The starting design is a nanobody directed at quinol monooxygenase YgiN from Pseudomonas. All structures and binding outcomes here come from computation, and none has been measured.

Target: MSIDIVVFFSVSAANRVELGRHFSELAAHTLNEPGCQRFEVYEQSPEAGGFALVERWQDDSAISDHMGMPYTEHFIANAKHLIEHSEVHRLTSLTRD

Starting nanobody: QVQLQESGGGLVQAGGSLRLSCAASGRTDSIYAMGWFRQAPGKEREFVAAIILFDGKTNYADSVKGRFTISRDNAKNTVYLQMNSLKPEDTAVYYCAAVELYGLLGEDGYWGQGTQVTVSS

Predicted starting complex, target first:
């Protein structure tokens, strides 16, 4: 059964462009993972100042594999300090299936 | 808004065994990993063991490999640390930690209050 995840990230205006580059690189690699069904990065309005990451995975093991990928570890090591806050939401579809 | 509650600490003779429990409550379905850290008097808090809640993979500090086992019961939102062959140097306050995706256990996320483990020679 697939797993839906949404993550909200807040970021300062000064760090927005750099963090966006990191998200773009992460997404480009992640979309090639066999267990990745969706991996989309959205930028909020300039006034809101953040990003949303919308993910869908085949199962929990697919998520664990993603977290262990070199590009995911690179993202955490080099981009996490740019993030002010994050919120992770594990979701169940109300309307699909 | 995750709360972590440790239990199972106490006094034990060297060579003995003890089992710690950490129960998670609140918004627990977003927790990716849980684990244990410990802090002895006058020392920095140090990593002990971790478990990935999504697939059950474990990781241990070299000082406890072969003696300690971390396990999970996802139905109870609880992780356990089975500590065997205890030594006086294992004496510390043991803290449960939990983290969400894209965080680093021990740097981000949630901490318990700690439970004292004392190993007498």
């Amino acid at each position: 059964m697939s797993i839906d995840i949404v993550v909200f990230f807040s970021v300062s205006a000064a760090n927005r462009v750099e963090l966006g580059r990191h998200f773009s690189e992460l997404a480009a690699h992640t979309l090639n993972e066999p267990g990745c069904q969706r991996f989309e990065v959205y930028e909020q309005s300039p006034e809101a100042g953040g990003f949303a990451l919308v993910e869908r995975w085949q199962d929990d093991s697919a998520i664990s594999d993603h977290m262990g990928m070199p590009y995911t570890e690179h993202f955490i090591a080099n981009a996490k300090h740019l993030i002010e806050h994050s919120e992770v939401h594990r979701l169940t579809s109300l309307t699909r299936d | 808004q995750v709360q972590l509650q440790e239990s199972g600490g106490g006094l034990v003779q060297a060579g003995g065994s003890l089992r710690l429990s950490c129960a998670a409550s609140g918004r627990t379905d977003s927790i990716y990993a849980m684990g244990w850290f410990r802090q002895a008097p006058g020392k920095e808090r140090e990593f002990v063991a971790a478990i990935i809640l999504f697939d059950g993979k474990t990781n241990y500090a070299d000082s406890v490999k072969g003696r300690f086992t971390i396990s999970r019961d996802n139905a109870k939102n609880t992780v356990y640390l089975q500590m065997n062959s205890l030594k006086p140097e294992d004496t510390a306050v043991y803290y449960c930690a939990a983290v969400e995706l894209y965080g680093l256990l021990g740097e981000d996320g949630y901490w318990g209050q700690g439970t004292q483990v004392t190993v007498s020679s």

Residues are numbered sequentially along each chain, with no antibody numbering scheme.

The nanobody sits across target helices and strands. In its CDR3, Tyr102 hydrogen-bonds to the target's Glu55 and His66, Leu101 and Leu104 meet hydrophobic side chains, and Glu107 and Asp108 form salt bridges with target Lys80. In CDR2, Phe54 and Asp55 lie against the target helix carrying Asp60, Ile63 and Ser64. CDR1 reaches target Met67, Val88 and Arg90. Each design is made from, and compared with, the best so far, called the parent.

## Design 1: position 55

The binder's Asp55 packs against target Ser64 and hydrogen-bonds to it. Once aspartate 55 is changed to threonine, the predicted interaction is undermined, and the parent stays. Threonine only grazes target Asp60, Ser61 and Ser64. Its shorter, uncharged side chain probably cannot reproduce the carboxylate's hydrogen bond.

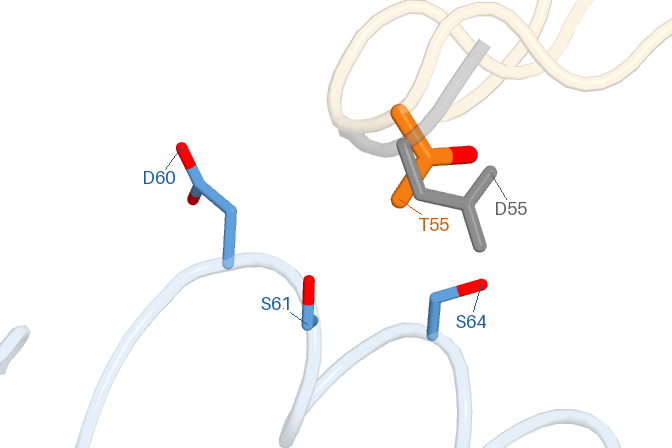
Aspartate 55 to threonine beside target Asp60, Ser61 and Ser64, with the old side chain gray, the new one orange and target residues blue. Each close-up shows one of several predicted models, with close polar atoms joined by dashes; the text follows the consensus of the predictions, so the two can differ.

## Design 2: position 32

This design mutates tyrosine 32 to threonine, at a CDR1 position that rests on target Met67. It is predicted to bind far more weakly than the parent and is dropped. No reliable pose emerges, so the new contacts are unknown. Aromatic rings pack well against methionine, and threonine is probably too short to substitute.

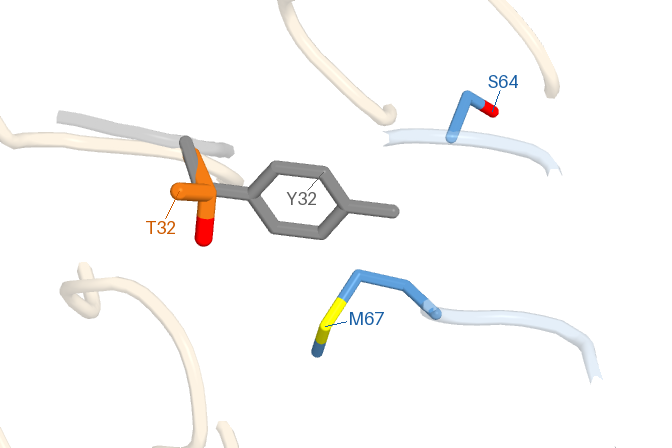
Tyrosine 32 to threonine, with target Ser64 and Met67.

## Design 3: positions 57 and 104

The binder's Lys57 has no consistent target contact, while Leu104 lies against target Ile76 and Lys80. If we mutate lysine 57 to arginine and leucine 104 to arginine, we see tighter predicted binding, and this becomes the parent.

Arg57 forms a salt bridge with target Asp65, hydrogen-bonds to the Ser61 backbone and packs against Ser64. Arg104 retains the contact with target Ile76, and the binder's Asp55 now meets target Asp60. Arginine's broad guanidinium group can engage several polar partners, which may explain the gain, but the two mutations are not separated.

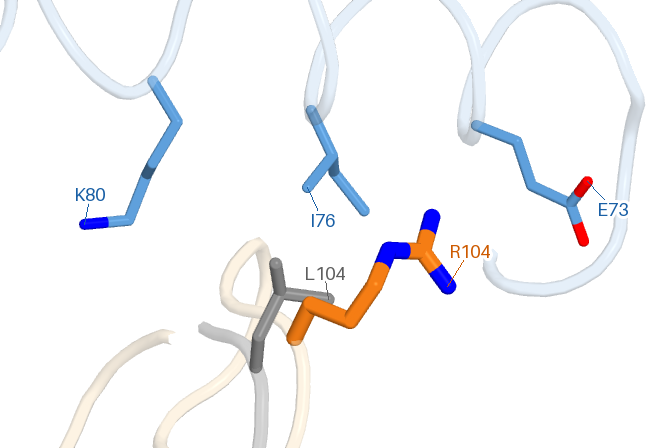
Leucine 104 to arginine, with target Glu73, Ile76 and Lys80.

## Design 4: position 55

The parent's Asp55 touches target Asp60 and hydrogen-bonds to Ser64. With aspartate 55 mutated to lysine, the modelled interaction is severely undermined, so the parent is kept. Lysine hydrogen-bonds to target Ser61 and packs against Ser61 and Ser64, but the binder's Arg57 loses its hold on that helix, salt bridge included. A second long, positive side chain may repel or displace the arginine.

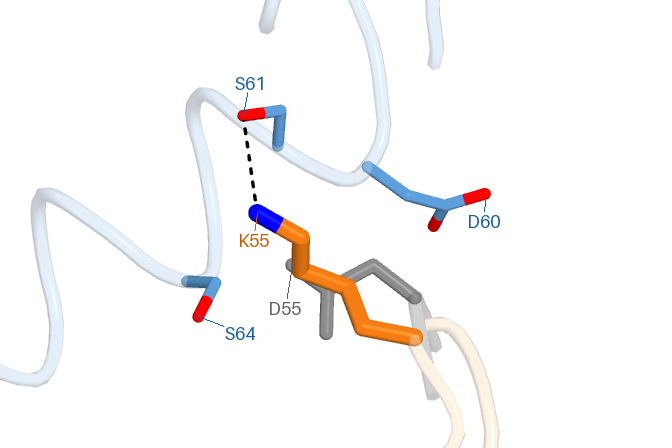
Aspartate 55 to lysine, with target Asp60, Ser61 and Ser64.

## Design 5: positions 55 and 101

Here the mutations are aspartate 55 to tyrosine and leucine 101 to phenylalanine. The aspartate contacts target Asp60 and Ser64, and the leucine sits among target Ile5, Met67 and Val88. This binder is predicted to bind much more weakly and is set aside. Its placement is uncertain. Either ring could crowd the interface, and tyrosine also removes the carboxylate.

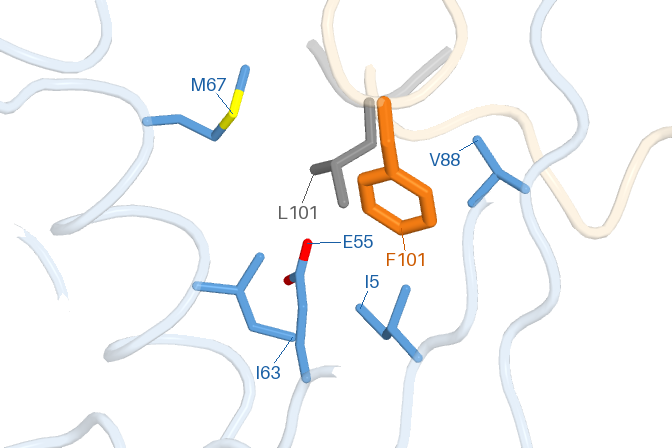
Leucine 101 to phenylalanine, overlaid on the parent's pose, with target Ile5, Ile63, Met67 and Val88.

## Design 6: positions 55 and 104

The binder's Asp55 bonds to target Ser64, and Arg104 leans on target Ile76. If we change aspartate 55 to glycine and arginine 104 to glycine, predicted binding is much looser, and the parent stands. Both glycines barely reach the target, and the binder's Arg57 loses its hydrogen bond to the target Ser61 backbone. Lost side-chain contacts and added loop flexibility may both contribute.

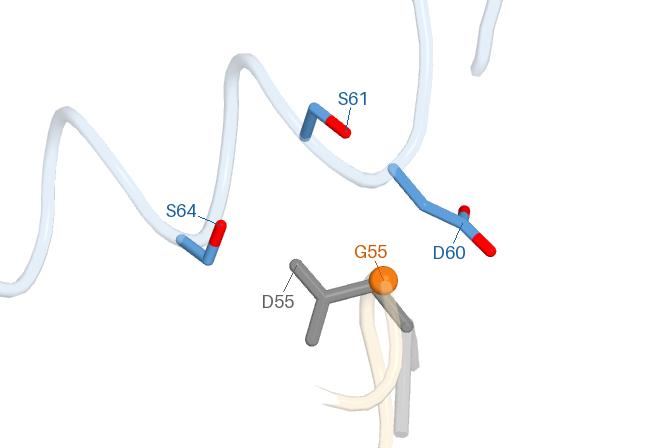
Aspartate 55 to glycine, with target Asp60, Ser61 and Ser64.

## Design 7: positions 102 and 103

The binder's Tyr102 packs among target Leu53, Glu55, His66, Met67 and Thr72, hydrogen-bonding to Glu55 and His66. Gly103 skims target Met67, Ile76 and Lys80. Once we mutate tyrosine 102 to methionine and glycine 103 to leucine, the computed interaction is greatly weakened, and neither is kept. The pose is unresolved. Methionine lacks tyrosine's ring and hydroxyl, a plausible cause, though the leucine's share is unknown.

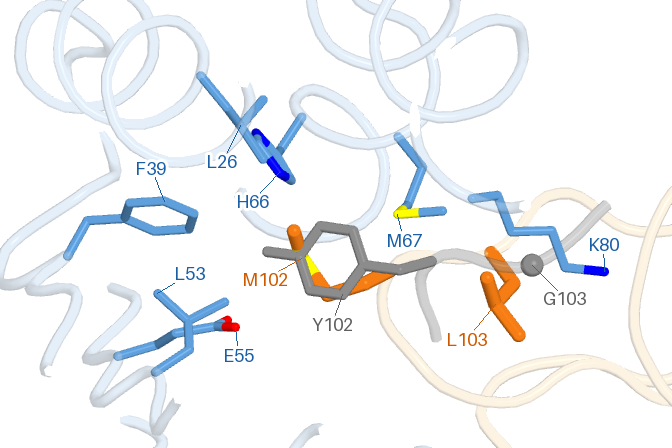
Tyrosine 102 to methionine and glycine 103 to leucine, with target Leu53, Glu55, His66, Met67 and Lys80.

## Design 8: positions 52 and 102

This design combines isoleucine 52 to lysine with tyrosine 102 to proline. The isoleucine brushes target Ser64, while the tyrosine occupies the pocket at target Glu55 and His66. It is expected to bind far more weakly than the parent and is discarded. There is no dependable pose. Proline cannot supply the hydroxyl's bonds and may distort CDR3, while lysine adds charge near the binder's Arg57.

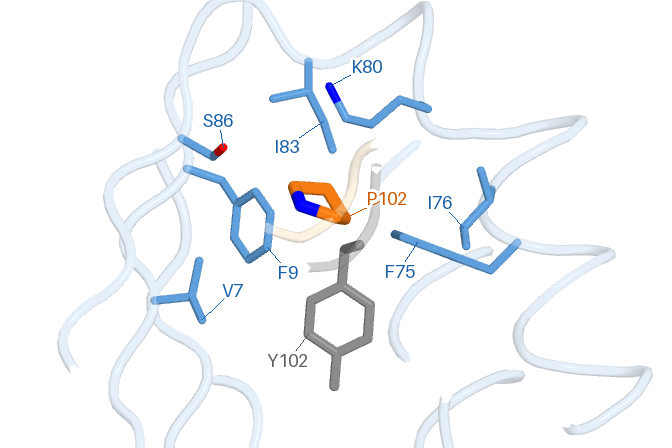
Tyrosine 102 to proline, overlaid on the parent's pose, with target Val7, Phe9, Phe75 and Ile76.

## Design 9: position 102

If we introduce tyrosine 102 to arginine alone, replacing the partner of target Glu55 and His66, we see much looser predicted binding. The parent is retained. Arginine could in principle pair with the glutamate, yet the variant finds no convincing pose. This partly hydrophobic pocket probably suits a neutral ring better than a flexible, charged chain.

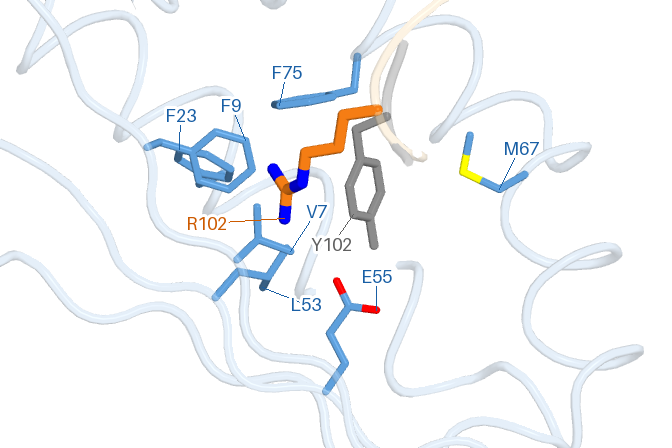
Tyrosine 102 to arginine, overlaid on the parent's pose, with target Leu53, Glu55, Met67 and Phe75.

## Design 10: positions 102 and 104

The parent's Tyr102 fills that pocket, and Arg104 rests on target Ile76. Once we mutate tyrosine 102 to arginine and arginine 104 to methionine, the modelled interaction is heavily undermined, and the parent stays.

Arg102 here forms a salt bridge with target Glu55, hydrogen-bonds to His66 and packs against Phe39 and Met67. However, tyrosine's contacts with target Leu53 and Thr72 are gone, Met104 hardly reaches target Ile76, and Arg57 loses its bond to the target backbone. Satisfying the pocket's polar groups apparently is not enough.

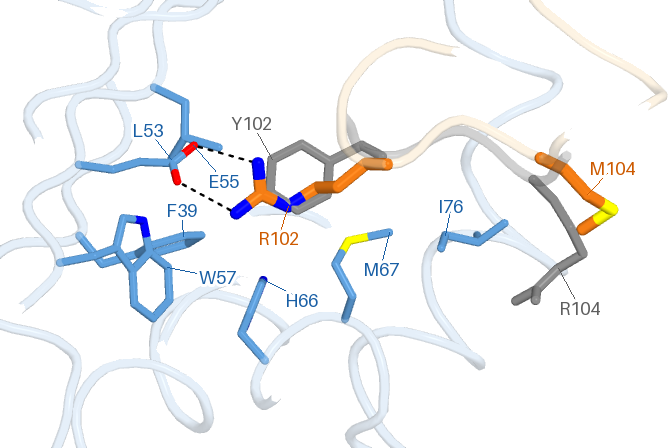
Tyrosine 102 to arginine and arginine 104 to methionine, with target Phe39, Glu55, His66, Met67 and Ile76.

## Design 11: position 102

The mutation is tyrosine 102 to threonine, again at the residue bonded to target Glu55 and His66. This binder is predicted to bind far more weakly and is not kept. It cannot be placed with confidence. Threonine has a hydroxyl, but probably holds it too near the backbone to reach those partners, leaving the pocket unfilled.

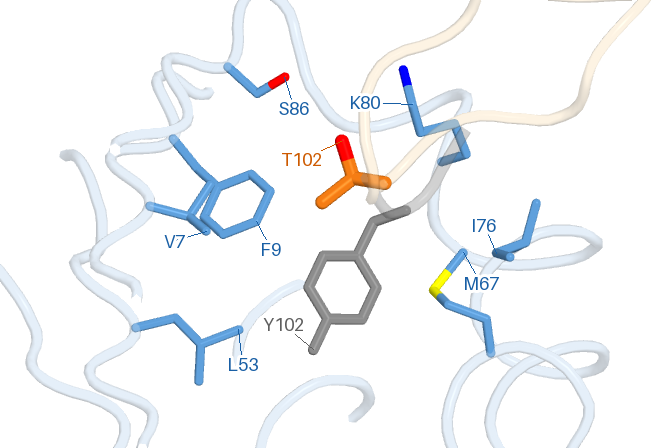
Tyrosine 102 to threonine, overlaid on the parent's pose, with target Val7, Phe9, Leu53 and Met67.

## Design 12: position 108

The parent's Asp108 lies against target Lys80. If we change aspartate 108 to isoleucine, predicted binding becomes much looser, so the aspartate stays. Isoleucine still packs against the lysine, and contacts alone do not explain the drop. Losing a negative charge beside that lysine, or altering the loop's shape, could be responsible.

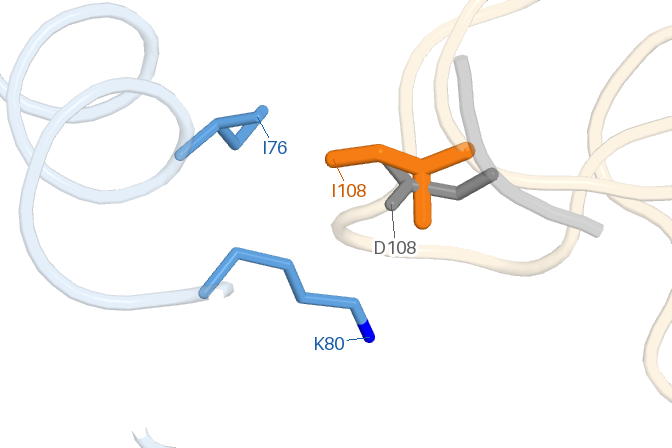
Aspartate 108 to isoleucine, with target Ile76 and Lys80.

## Design 13: position 101

The binder's Leu101 nestles among target Ile5, Met67 and Val88. Once leucine 101 is mutated to tyrosine, the predicted interaction is weakened, and the parent remains. Tyrosine keeps the same neighbors. The binder's Tyr102 gains a backbone hydrogen bond to target Lys80, while Arg27 loses one to target His89. The larger ring may be nudging the loops out of position.

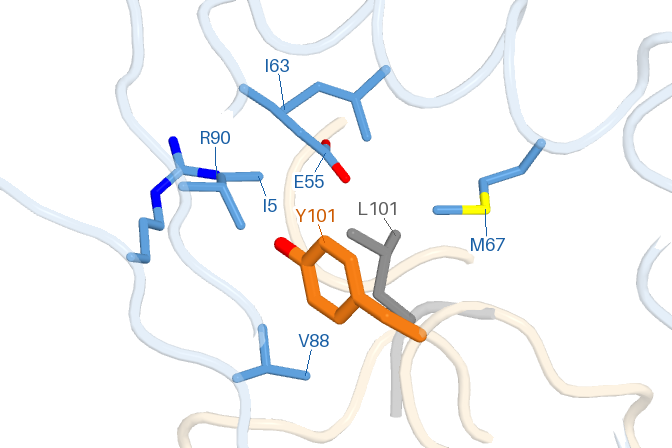
Leucine 101 to tyrosine, with target Ile5, Ile63, Met67 and Val88.

## Design 14: positions 52 and 101

This design carries isoleucine 52 to leucine and leucine 101 to phenylalanine. The old residues respectively graze target Ser64 and pack against target Ile5, Met67 and Val88. It is computed to bind much more weakly than the parent and is dropped.

Leu52 now packs against target Ser64, while Phe101 loses target Met67. The binder's Phe54 gains target Arg90, and Tyr102 trades packing on target Glu55 for Phe75. Binder Arg27 and Arg57 also lose hydrogen bonds. This suggests a shifted fit, which either mutation could cause.

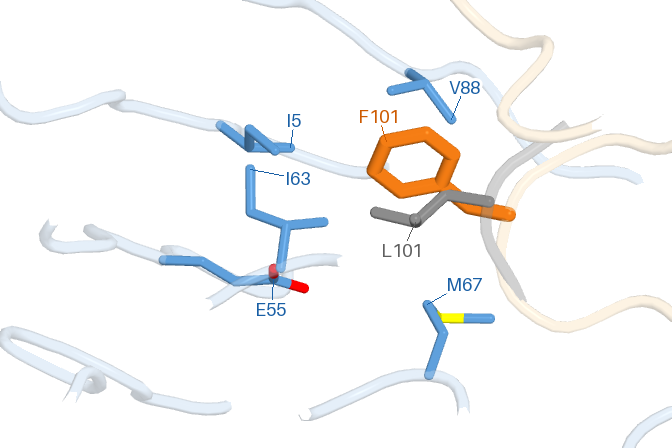
Leucine 101 to phenylalanine, with target Ile5, Glu55, Met67 and Val88.

## Design 15: positions 27 and 101

The binder's Arg27 hydrogen-bonds to target His89 and the Val88 backbone, and Leu101 covers the patch around target Ile5. If we mutate arginine 27 to asparagine and leucine 101 to tryptophan, we see far looser predicted binding, and the parent is unchanged.

Asn27 makes no lasting contact. Trp101 extends to target Val7 and Ile63, but the binder's Tyr102 exchanges packing on target Glu55 for Leu26 and Phe75. The extra hydrophobic contact probably cannot offset lost hydrogen bonds and a displaced tyrosine.

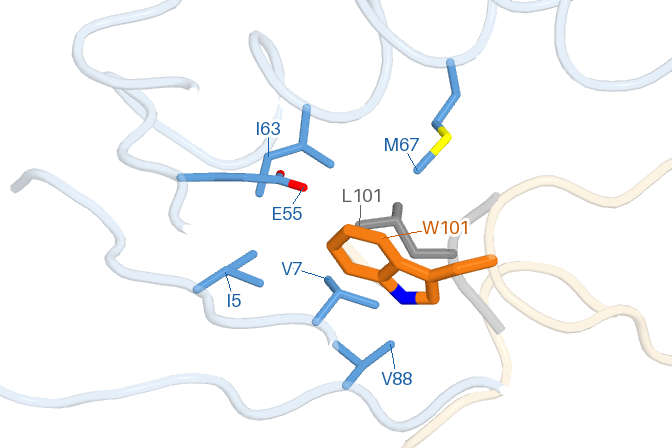
Leucine 101 to tryptophan, with target Ile5, Val7, Ile63, Met67 and Val88.

## Design 16: positions 30 and 54

The binder's Ser30 touches target Val88, and Phe54 lies on target Asp60 and Ile63. Once we mutate serine 30 to arginine and phenylalanine 54 to alanine, the modelled interaction is roughly preserved, and the parent is kept.

Arg30 only skims the target strand, and Ala54 retains just target Asp60. The binder's Arg57 gains a hydrogen bond to target Ser61, while Arg27 loses target His89 and Asp55 loses target Asp60. The phenyl ring may be dispensable, though the mutations could offset each other.

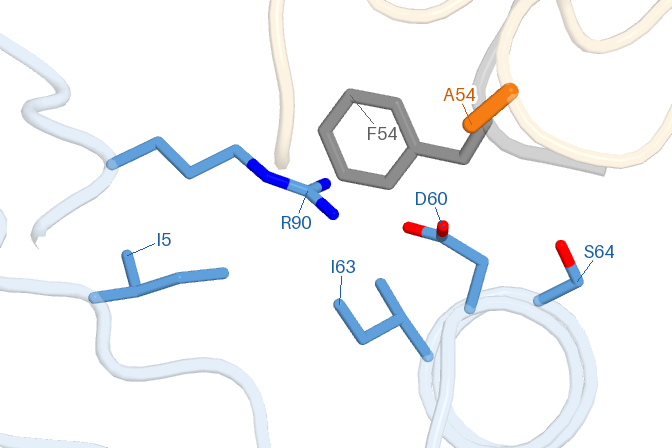
Phenylalanine 54 to alanine, with target Asp60, Ile63 and Ser64.

## Design 17: positions 100 and 103

The mutations are glutamate 100 to leucine and glycine 103 to leucine. The glutamate brushes target Ser86 and Val88, and the glycine skirts target Met67, Ile76 and Lys80. This binder is predicted to bind more strongly and becomes the parent.

Leu100 packs against target Val88, while Leu103 makes only light contact. The binder's Arg104 gains a salt bridge to target Glu73 and packing on Lys80, and Glu107 pairs with that lysine, although Arg27 loses target His89. Leucine likely suits valine better than a carboxylate does, and the pair may settle CDR3, but neither is tested alone.

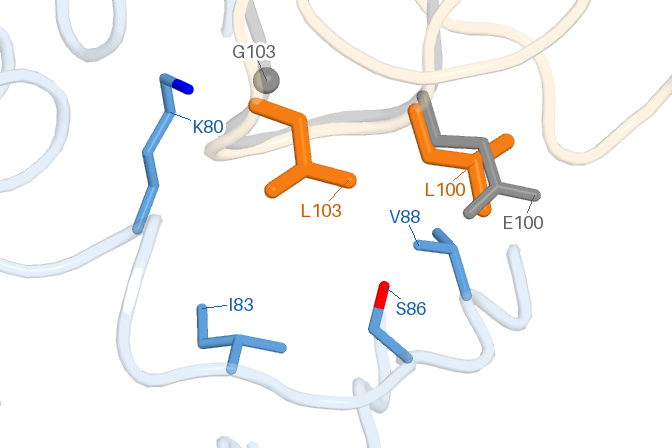
Glutamate 100 to leucine and glycine 103 to leucine, with target Lys80, Ile83, Ser86 and Val88.

## Design 18: position 54

The parent's Phe54 rests on target Asp60 and Ile63. If we change phenylalanine 54 to glycine, we see tighter predicted binding, and the mutation is kept. Glycine scarcely touches target Asp60, and the binder's Arg104 loses its salt bridge to target Glu73, so contacts do not explain the gain. Less bulk or a freer backbone may help CDR2 seat against the helix.

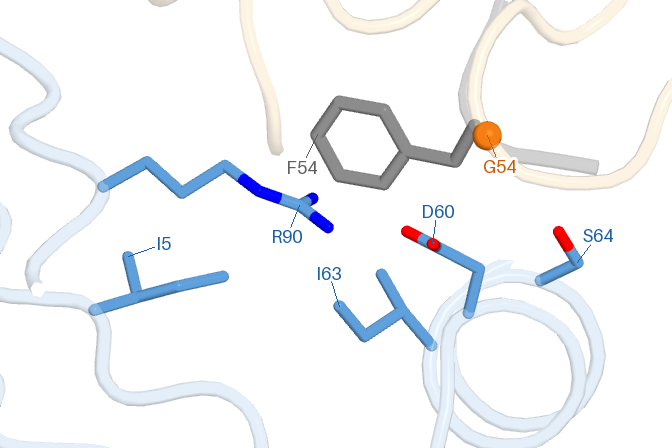
Phenylalanine 54 to glycine, with target Asp60, Ile63 and Ser64.

## The resulting design

Design 18 is the best overall, with a confidently modelled interface and far stronger predicted binding than the start. It carries phenylalanine 54 to glycine, lysine 57 to arginine, glutamate 100 to leucine, glycine 103 to leucine and leucine 104 to arginine.

Final nanobody: QVQLQESGGGLVQAGGSLRLSCAASGRTDSIYAMGWFRQAPGKEREFVAAIILGDGRTNYADSVKGRFTISRDNAKNTVYLQMNSLKPEDTAVYYCAAVLLYLRLGEDGYWGQGTQVTVSS

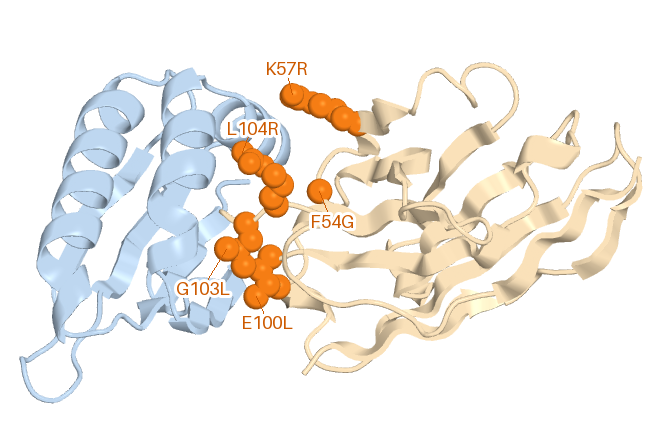
The final complex, with the target pale blue, the binder pale orange and side chains that differ from the start as orange spheres.

## What this target wants

The predictions favor tyrosine at binder position 102, with its ring against target Leu53, Met67 and Thr72 and hydrogen bonds to Glu55 and His66. Beside it, they favor leucine at 101 for target Ile5 and Met67, and Tyr32 also covering that methionine.

Along the target helix from Asp60 to Asp65, they favor glycine at binder position 54, aspartate at 55 to bond with target Ser64, and arginine at 57 to reach target Asp65. Around target Lys80, the preferred binder keeps acidic Glu107 and Asp108, with Leu103 and Arg104 packed alongside. Binder Leu100 and Arg27 engage target Val88 through its side chain and backbone, respectively. The residues at 57 and 104, and at 100 and 103, are supported as pairs.

The predictions argue against replacing the binder's Tyr102 or Asp55, shortening Tyr32, making position 108 hydrophobic, or putting an aromatic ring at 101, even when the substitution creates new contacts.